# Shaping a nanobody against a DUF1778 protein from Tannerella forsythia

The target, a DUF1778 domain-containing protein or one domain of it: MDIVKIKENAGERVVLALEPSEAVKLANILDFACYNNAKISDDSRRFVKEVVRSAAKLEKAIKSGWL

The starting nanobody: QVQLVESGGGSVQAGGSLRLSCAASGRTSSIDVMAWFRQAPGKERENVAVINLNGGSTYYAESVKGRFTISRDNAKNTVYLQMNSLKPEDTAVYYCAAKDSRFMGLTDPEDFDYWGQGTQVTVSS

Here is the predicted structure of the unmutated complex.
Amino acid sequence: MDIVKIKENAGERVVLALEPSEAVKLANILDFACYNNAKISDDSRRFVKEVVRSAAKLEKAIKSGWL
Amino acid sequence: QVQLVESGGGSVQAGGSLRLSCAASGRTSSIDVMAWFRQAPGKERENVAVINLNGGSTYYAESVKGRFTISRDNAKNTVYLQMNSLKPEDTAVYYCAAKDSRFMGLTDPEDFDYWGQGTQVTVSS
């Protein structure tokens, strides 16, 4: 796992470079924490859902052999 | 191609119990997660309970926690919703849903691939 800063004309981003298995593992941990922890704000839950949706799409792509 | 058929809906007095069943058929081997949703008149469809078919982990909406129990019988490809201590606010059409993703926290209707036609639950005061 690597963390890389990318600077764009409109601002900068930090990119977390993960292997596919690491991305699925991270999504599993976030998914579990989100549905088992009532202290997470609605805003944080929405953010986690977006991350988990992205990982779900990645996992489907891996299973189909496109990645 | 998965078909979901709900059963067990009906009318009951407040404080009563009902048990809903959802039988899955077709290509069910790809299904990882099943859920119950409900839609009251004039309201959006909302998640009630979720179950992971592989590990048995469950999730409940706060409004039903402690009163409703989701369970499974993998041999029959069936998921149940035991509804106890029913309230008039529980009156709704109940839908069974399924998806080929293991993620329990994705509980919006658009996250689910397959849907039943629904079963009416009416709780009178």

The site is helical, running from the target's Ala27 to Tyr35 and from Arg45 to Lys63. The nanobody, numbered sequentially along its chain, meets it mainly through the CDR3 loop. Binder Phe103 lies against target Ala27, Asn28, Asp31, Val52 and Ala56, while binder Asp100, Asp108 and Asp111 pair with the target's positive charges.

All structures and binding changes here are computed by a prediction model, and none is measured. Each round edits the current lead, the best design so far.

## Round 1

Is predicted binding gained or reduced with T58N, D100F, L106F and D108N? Reduced, so the starting design remains the current lead.

Binder Asp100 forms a salt bridge with target Lys60, and Asp108 with target Lys49 and Arg53. Removing both charges may be costly, but the edits also enlarge Leu106 beside target Val52 and alter Thr58 at the edge of CDR2. The variant cannot be placed reliably, and the cause stays open.

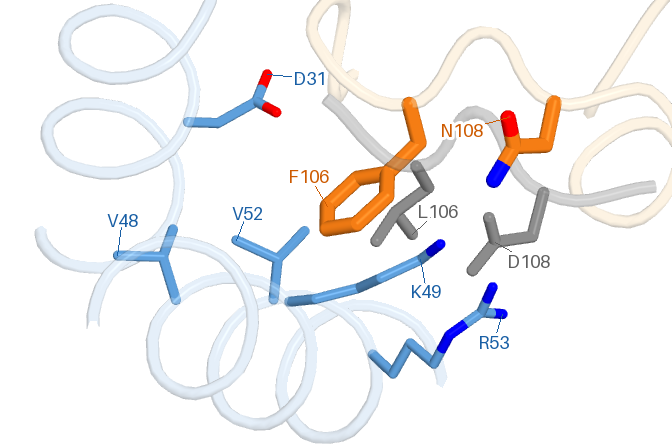
L106F and D108N near target Lys49, Val52 and Arg53, with old side chains gray, new ones orange and target residues blue. The close-ups each come from a single predicted structure, whose polar contacts are dashed; the text counts only contacts that most of the models share.

## Round 2

Would swapping the current lead for the D100E variant improve predicted binding? No, it is a lateral change, and it is not kept.

Glutamate holds the same charge one carbon farther out. It gives up the salt bridge to target Lys60 and only grazes target Lys63, which suggests that this bridge is dispensable.

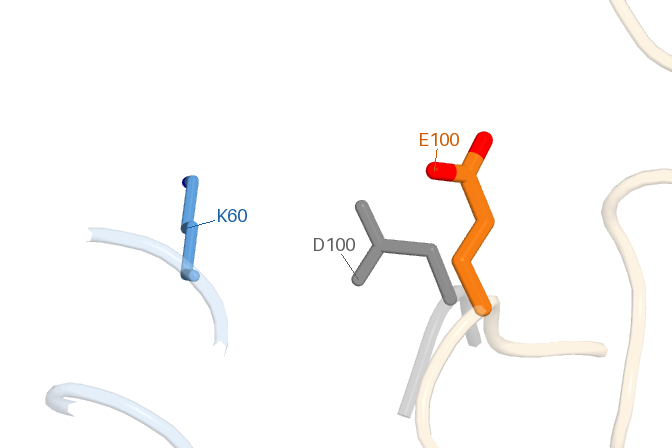
D100E beside target Lys60.

## Round 3

Were the binder to carry S101P, T107I, D108E and E110R, how would it fare? Likely worse than the current lead.

Binder Ser101, Thr107 and Glu110 only brush the target, whereas Asp108 bridges target Lys49 and Arg53. Arginine at 110 would bring a positive charge toward target Arg53, and proline restricts the loop's backbone. Either could hurt, but no dependable pose emerges to tell us.

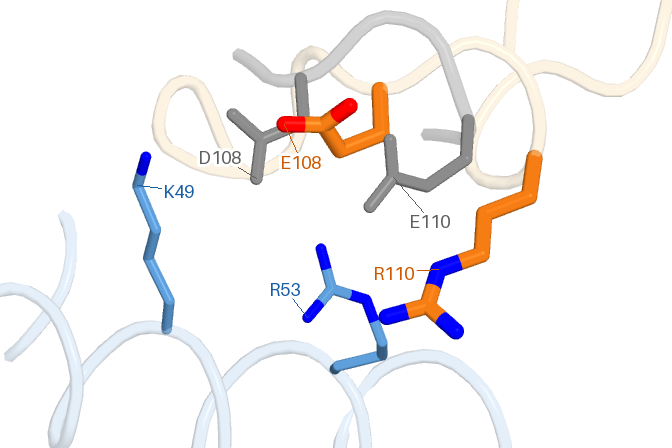
D108E and E110R near target Lys49 and Arg53.

## Round 4

Is predicted binding gained or reduced with D100Q, S101V and G105M? Gained, and all three edits enter the current lead.

Binder Gly105 offers only a backbone hydrogen bond to target Asp31. Methionine keeps it and adds a flexible, nonpolar side chain that reaches target Asp31, Cys34, Tyr35, Arg45, Val48 and Lys49. Binder Val101 rests on target Ala56 and Lys60, where serine hardly made contact, and Gln100 trades the Lys60 salt bridge for a backbone hydrogen bond with target Lys63. Better packing is a plausible reason, though the edits share the credit.

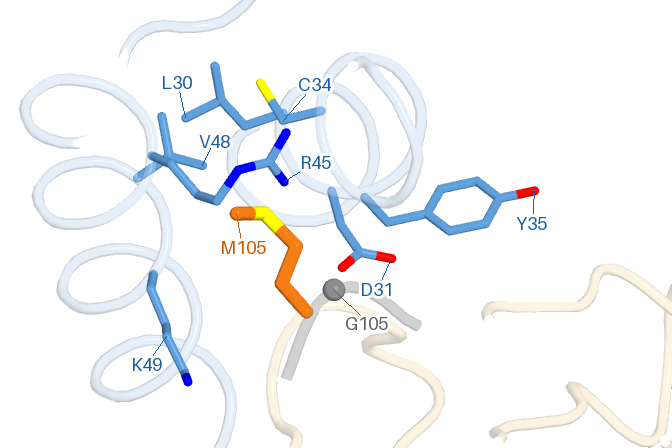
G105M among target Asp31, Cys34, Tyr35, Arg45, Val48 and Lys49.

## Round 5

Would the R102Y variant improve on the current lead? No, it is a large predicted setback.

Binder Arg102 lies against target Asn28, and in the starting design it also pairs with target Glu59. Tyrosine replaces a flexible, charged chain with a neutral ring, and the model finds no convincing arrangement. That one contact with Asn28 does not explain so large a drop.

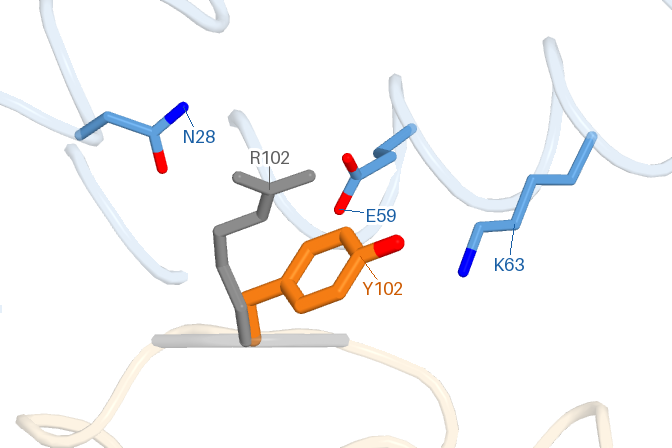
R102Y near target Asn28, Glu59 and Lys63.

## Round 6

How would a binder carrying S57Y, Y59V, M104V and D113Y fare? Likely far worse than the current lead.

Binder Ser57, Tyr59 and Met104 all touch target Tyr35, the serine with a hydrogen bond, so three edits disturb the surroundings of one ring. The fourth removes the charge with which binder Asp113 pairs with target Lys60. The pose becomes uncertain, and no single edit can be blamed.

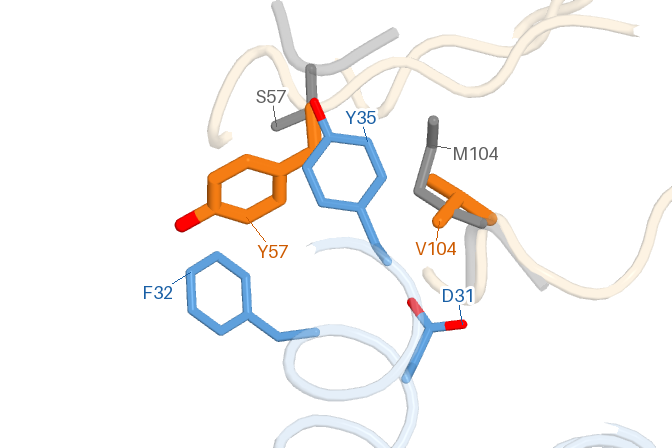
M104V and S57Y near target Asp31, Phe32 and Tyr35.

## Round 7

Is predicted binding gained or reduced with M104L, D108E and D113Y? Greatly reduced.

Two edits look mild: leucine keeps binder position 104 nonpolar beside target Tyr35, and glutamate keeps 108 acidic beside target Lys49 and Arg53. Yet they change shape and reach, while D113Y again removes a partner for target Lys60. With no trustworthy pose, these effects cannot be separated.

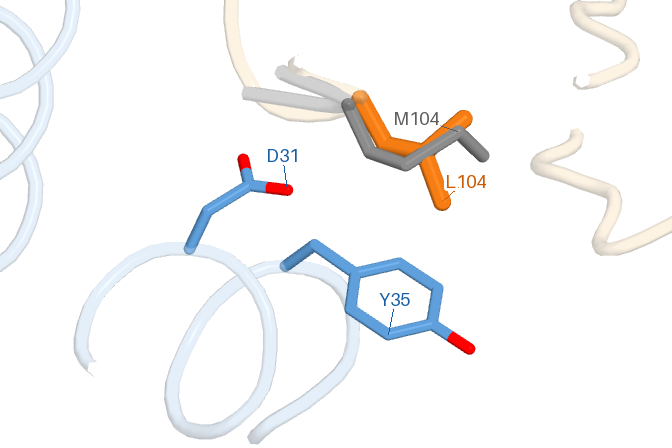
M104L beside target Asp31 and Tyr35.

## Round 8

Would taking the M104Y variant improve predicted binding? No, it is a setback.

Binder Tyr104 keeps methionine's backbone hydrogen bond to target Asp31 and its contact with Tyr35, and also leans on Asp31. Elsewhere, binder Glu110 gains a salt bridge with target Arg53, while Met105 loses touch with target Tyr35. The ring may unsettle its neighbor in this loop, but the contacts give no clear explanation.

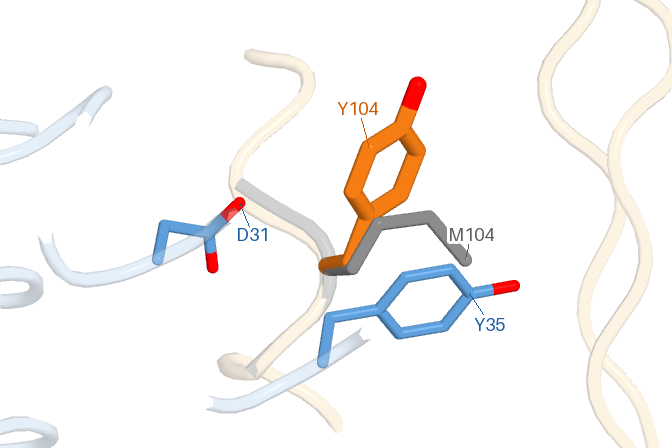
M104Y beside target Asp31 and Tyr35.

## Round 9

Were the binder to carry D32Y, V101S and M105L, how would it compare? Likely worse than the current lead.

In CDR1, binder Tyr32 loses aspartate's salt bridge to target Lys63. Ser101 gives up most of valine's packing, and Leu105 no longer reaches target Tyr35, Arg45 or Lys49. The bonds from binder Gln100 to target Lys63 and from Asp113 to target Lys60 also vanish, so the interface thins in several places.

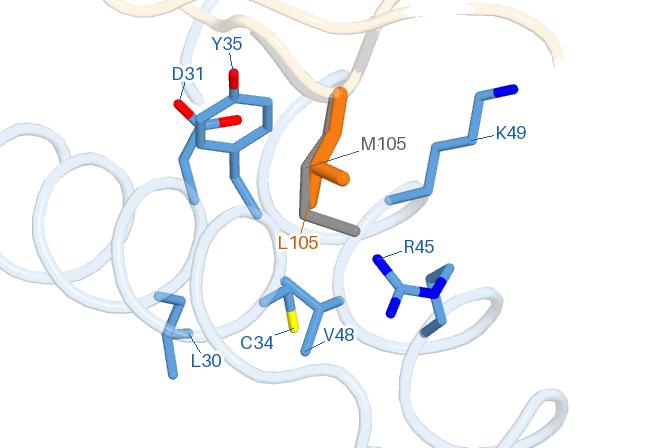
M105L among target Asp31, Cys34, Tyr35, Arg45, Val48 and Lys49.

## Round 10

Is predicted binding gained or reduced with Y59H, F103T, L106F and D108Q? Sharply reduced, with no credible placement on the target.

Threonine is too small to cover the patch that binder Phe103 occupies between target Ala27 and Ala56, and glutamine at 108 cannot form salt bridges. Both are reasonable suspects, although the binder's contacts with target Tyr35 and Val52 are also edited, at 59 and 106.

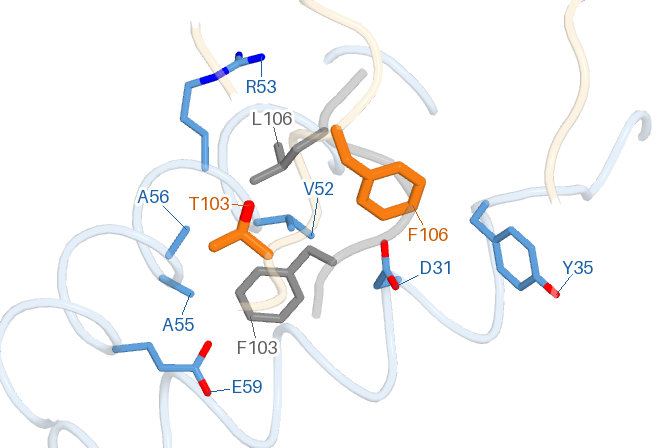
F103T and L106F laid onto the earlier design's pose, near target Asp31, Val52, Arg53 and Ala56.

## Round 11

Would swapping the current lead for the M105L variant help? No, the prediction is a setback.

This isolates one edit from round 9. Binder Leu105 keeps the backbone hydrogen bond to target Asp31 and packs against Asp31, Cys34 and Val48, but loses Tyr35, Arg45 and Lys49. Being nonpolar is apparently not enough: methionine's longer, unbranched chain seems to fit this space better.

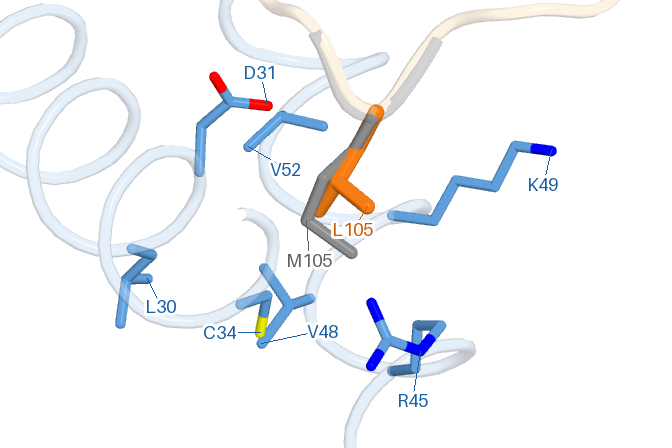
M105L near target Asp31, Cys34, Arg45, Val48 and Lys49.

## Round 12

How would the binder fare with D111E? Likely worse than the current lead.

Both acids form a salt bridge with target Arg53. Elsewhere, binder Arg102 gains a backbone hydrogen bond with target Glu59, but binder Asp32 comes close to that same negative residue. Repulsion might contribute, though the contacts leave the reason unclear.

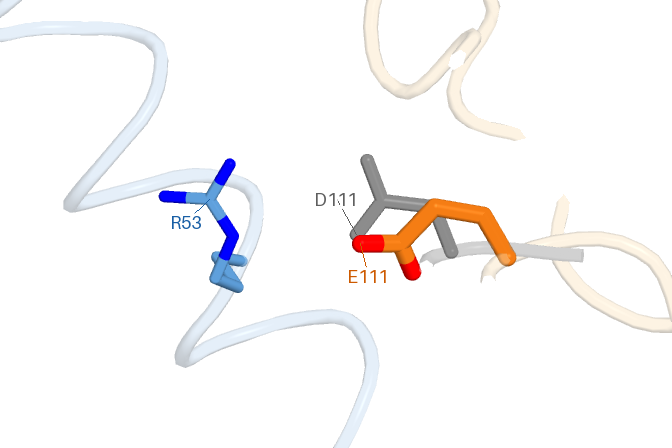
D111E beside target Arg53.

## Round 13

Is predicted binding gained or reduced with F103Y? Gained, and the edit joins the current lead.

Binder Tyr103 still covers target Ala27, Asn28, Asp31, Val52 and Ala56. It lets go of Ala55 but reaches target Glu59 and forms a hydrogen bond with it. The added hydroxyl probably helps here by finding a polar partner while the ring keeps its seat.

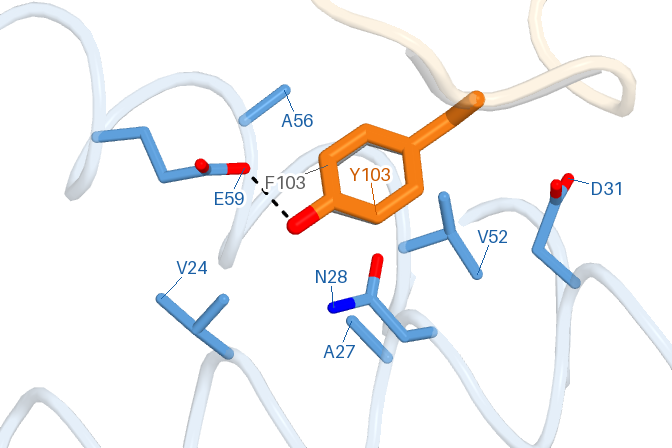
F103Y among target Ala27, Asn28, Asp31, Val52, Ala56 and Glu59.

## Round 14

Would the variant with Y59T, M105N, L106H and D113Y be an improvement? No, it is a major predicted setback, and its pose is unresolved.

Binder Met105 and Leu106 cover target Val48 and Val52, surfaces that polar asparagine and histidine would be expected to suit less well. The variant also removes the binder's Tyr59 ring from target Tyr35 and its Asp113 charge from target Lys60, so the cause may be shared.

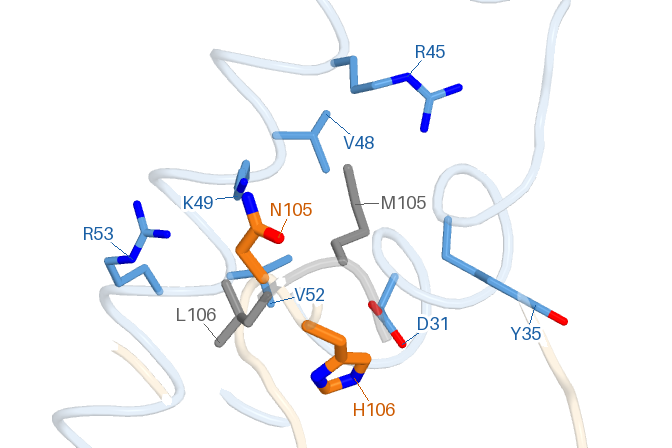
M105N and L106H laid onto the earlier design's pose, near target Val48, Lys49, Val52 and Arg53.

## Round 15

Were the binder to carry V33T, V101S, Y103F and P109A, how would it fare? Likely on par with the current lead, which stays in place.

Binder positions 33 and 109 make no lasting target contact before or after. Ser101 loses most of the packing on target Ala56 and Lys60, and Phe103 loses the hydrogen bond to target Glu59 while regaining Ala55. The contacts do not explain the tie, but it suggests that neither valine nor the hydroxyl is essential.

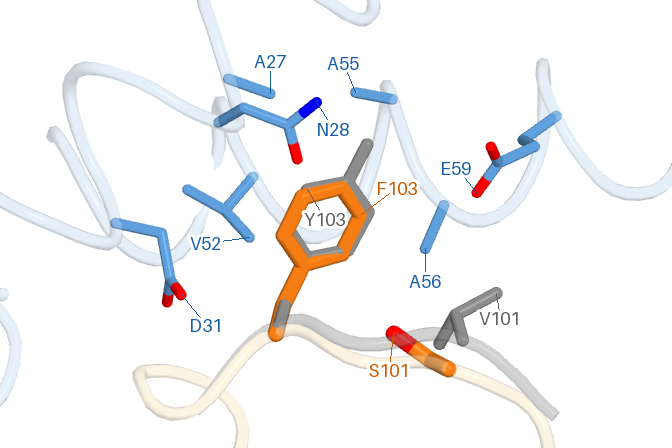
Y103F and V101S near target Asp31, Val52, Ala55, Ala56 and Glu59.

## Round 16

Is predicted binding gained or reduced with Y59A, R102N, M104I and M105Y? Heavily reduced.

Binder Arg102, now bonded to target Asn28 and Glu59, is shortened, and Tyr59 loses the ring that meets target Tyr35. Both flexible methionines beside target Asp31 become stiffer residues. Tyrosine may be too bulky at 105, but without a reliable pose that remains a guess.

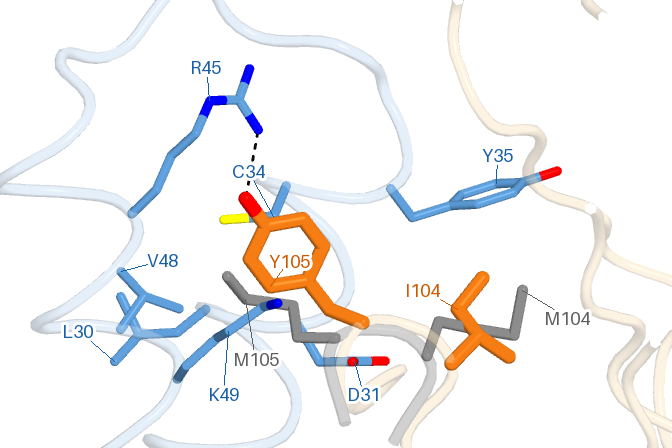
M105Y and M104I near target Asp31, Cys34, Tyr35, Val48 and Lys49.

## Round 17

Would swapping the current lead for the K99L, R102Y, Y103F and M104Y variant improve predicted binding? Yes, it is an improvement, and all four edits are kept.

Binder Tyr104 packs on target Asp31, Tyr35 and now Phe32. Leu99 just reaches target Lys60, Tyr102 only skims target Asn28, and both 102 and 103 give up their bonds to target Glu59. New backbone hydrogen bonds join binder Ser30 to target Lys63 and Met105 to target Lys49, although Met105 loses target Tyr35 and Leu106 loses target Arg53.

R102Y and M104Y each lowered predicted binding alone, and Y103F undoes an earlier gain. Their effects therefore seem to depend on their neighbors. Removing the binder's Lys99 charge near target Lys60 might help, but that edit is never tried alone.

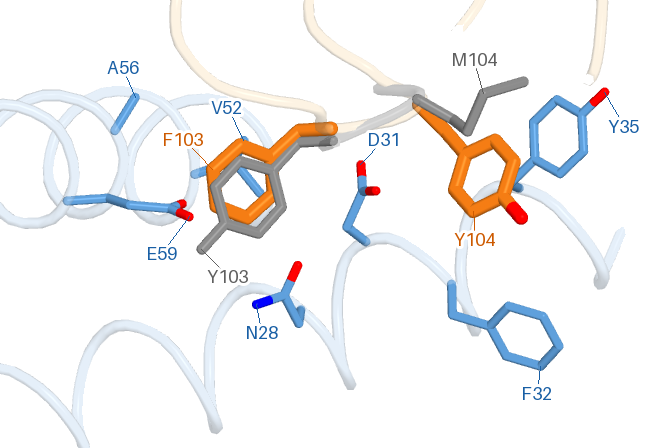
Y103F and M104Y near target Asn28, Asp31, Phe32, Tyr35, Val52 and Ala56.

## What this target wants

The best design overall comes from round 17: QVQLVESGGGSVQAGGSLRLSCAASGRTSSIDVMAWFRQAPGKERENVAVINLNGGSTYYAESVKGRFTISRDNAKNTVYLQMNSLKPEDTAVYYCAALQVYFYMLTDPEDFDYWGQGTQVTVSS

It carries K99L, D100Q, S101V, R102Y, M104Y and G105M. It is predicted to bind far better than the start, with moderate confidence in the modelled interface.

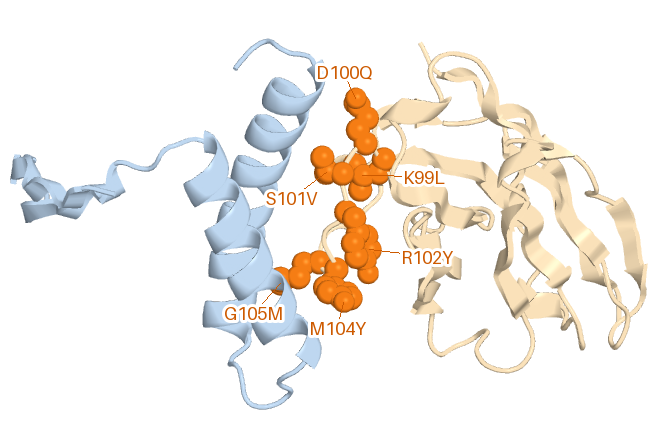
The whole final complex, with the target pale blue, the binder pale orange and side chains that differ from the start as orange spheres.

The predictions favor a CDR3 with a largely nonpolar center. Binder position 103 suits an aromatic ring, phenylalanine or tyrosine, over target Ala27, Val52 and Ala56. Position 105 favors methionine reaching toward target Cys34 and Val48, and the backbone at 104 and 105 bonds to target Asp31. Leu106 covers target Val52, while Val101 adds packing that appears less essential.

Around that center, the favored design keeps acids facing the target's positive charges: binder Asp108, Glu110 and Asp111 at Arg53, Asp108 also at Lys49, Asp113 at Lys60 and Asp32 at Lys63. Position 100 can do without its charge.

The predictions argue against leucine at 105, glutamate at 111, and tyrosine added alone at 102 or 104. Variants that shrink 103, replace Leu106, or alter Tyr59, Asp108 or Asp113 also fare poorly, though only as groups of edits, so those warnings are less certain.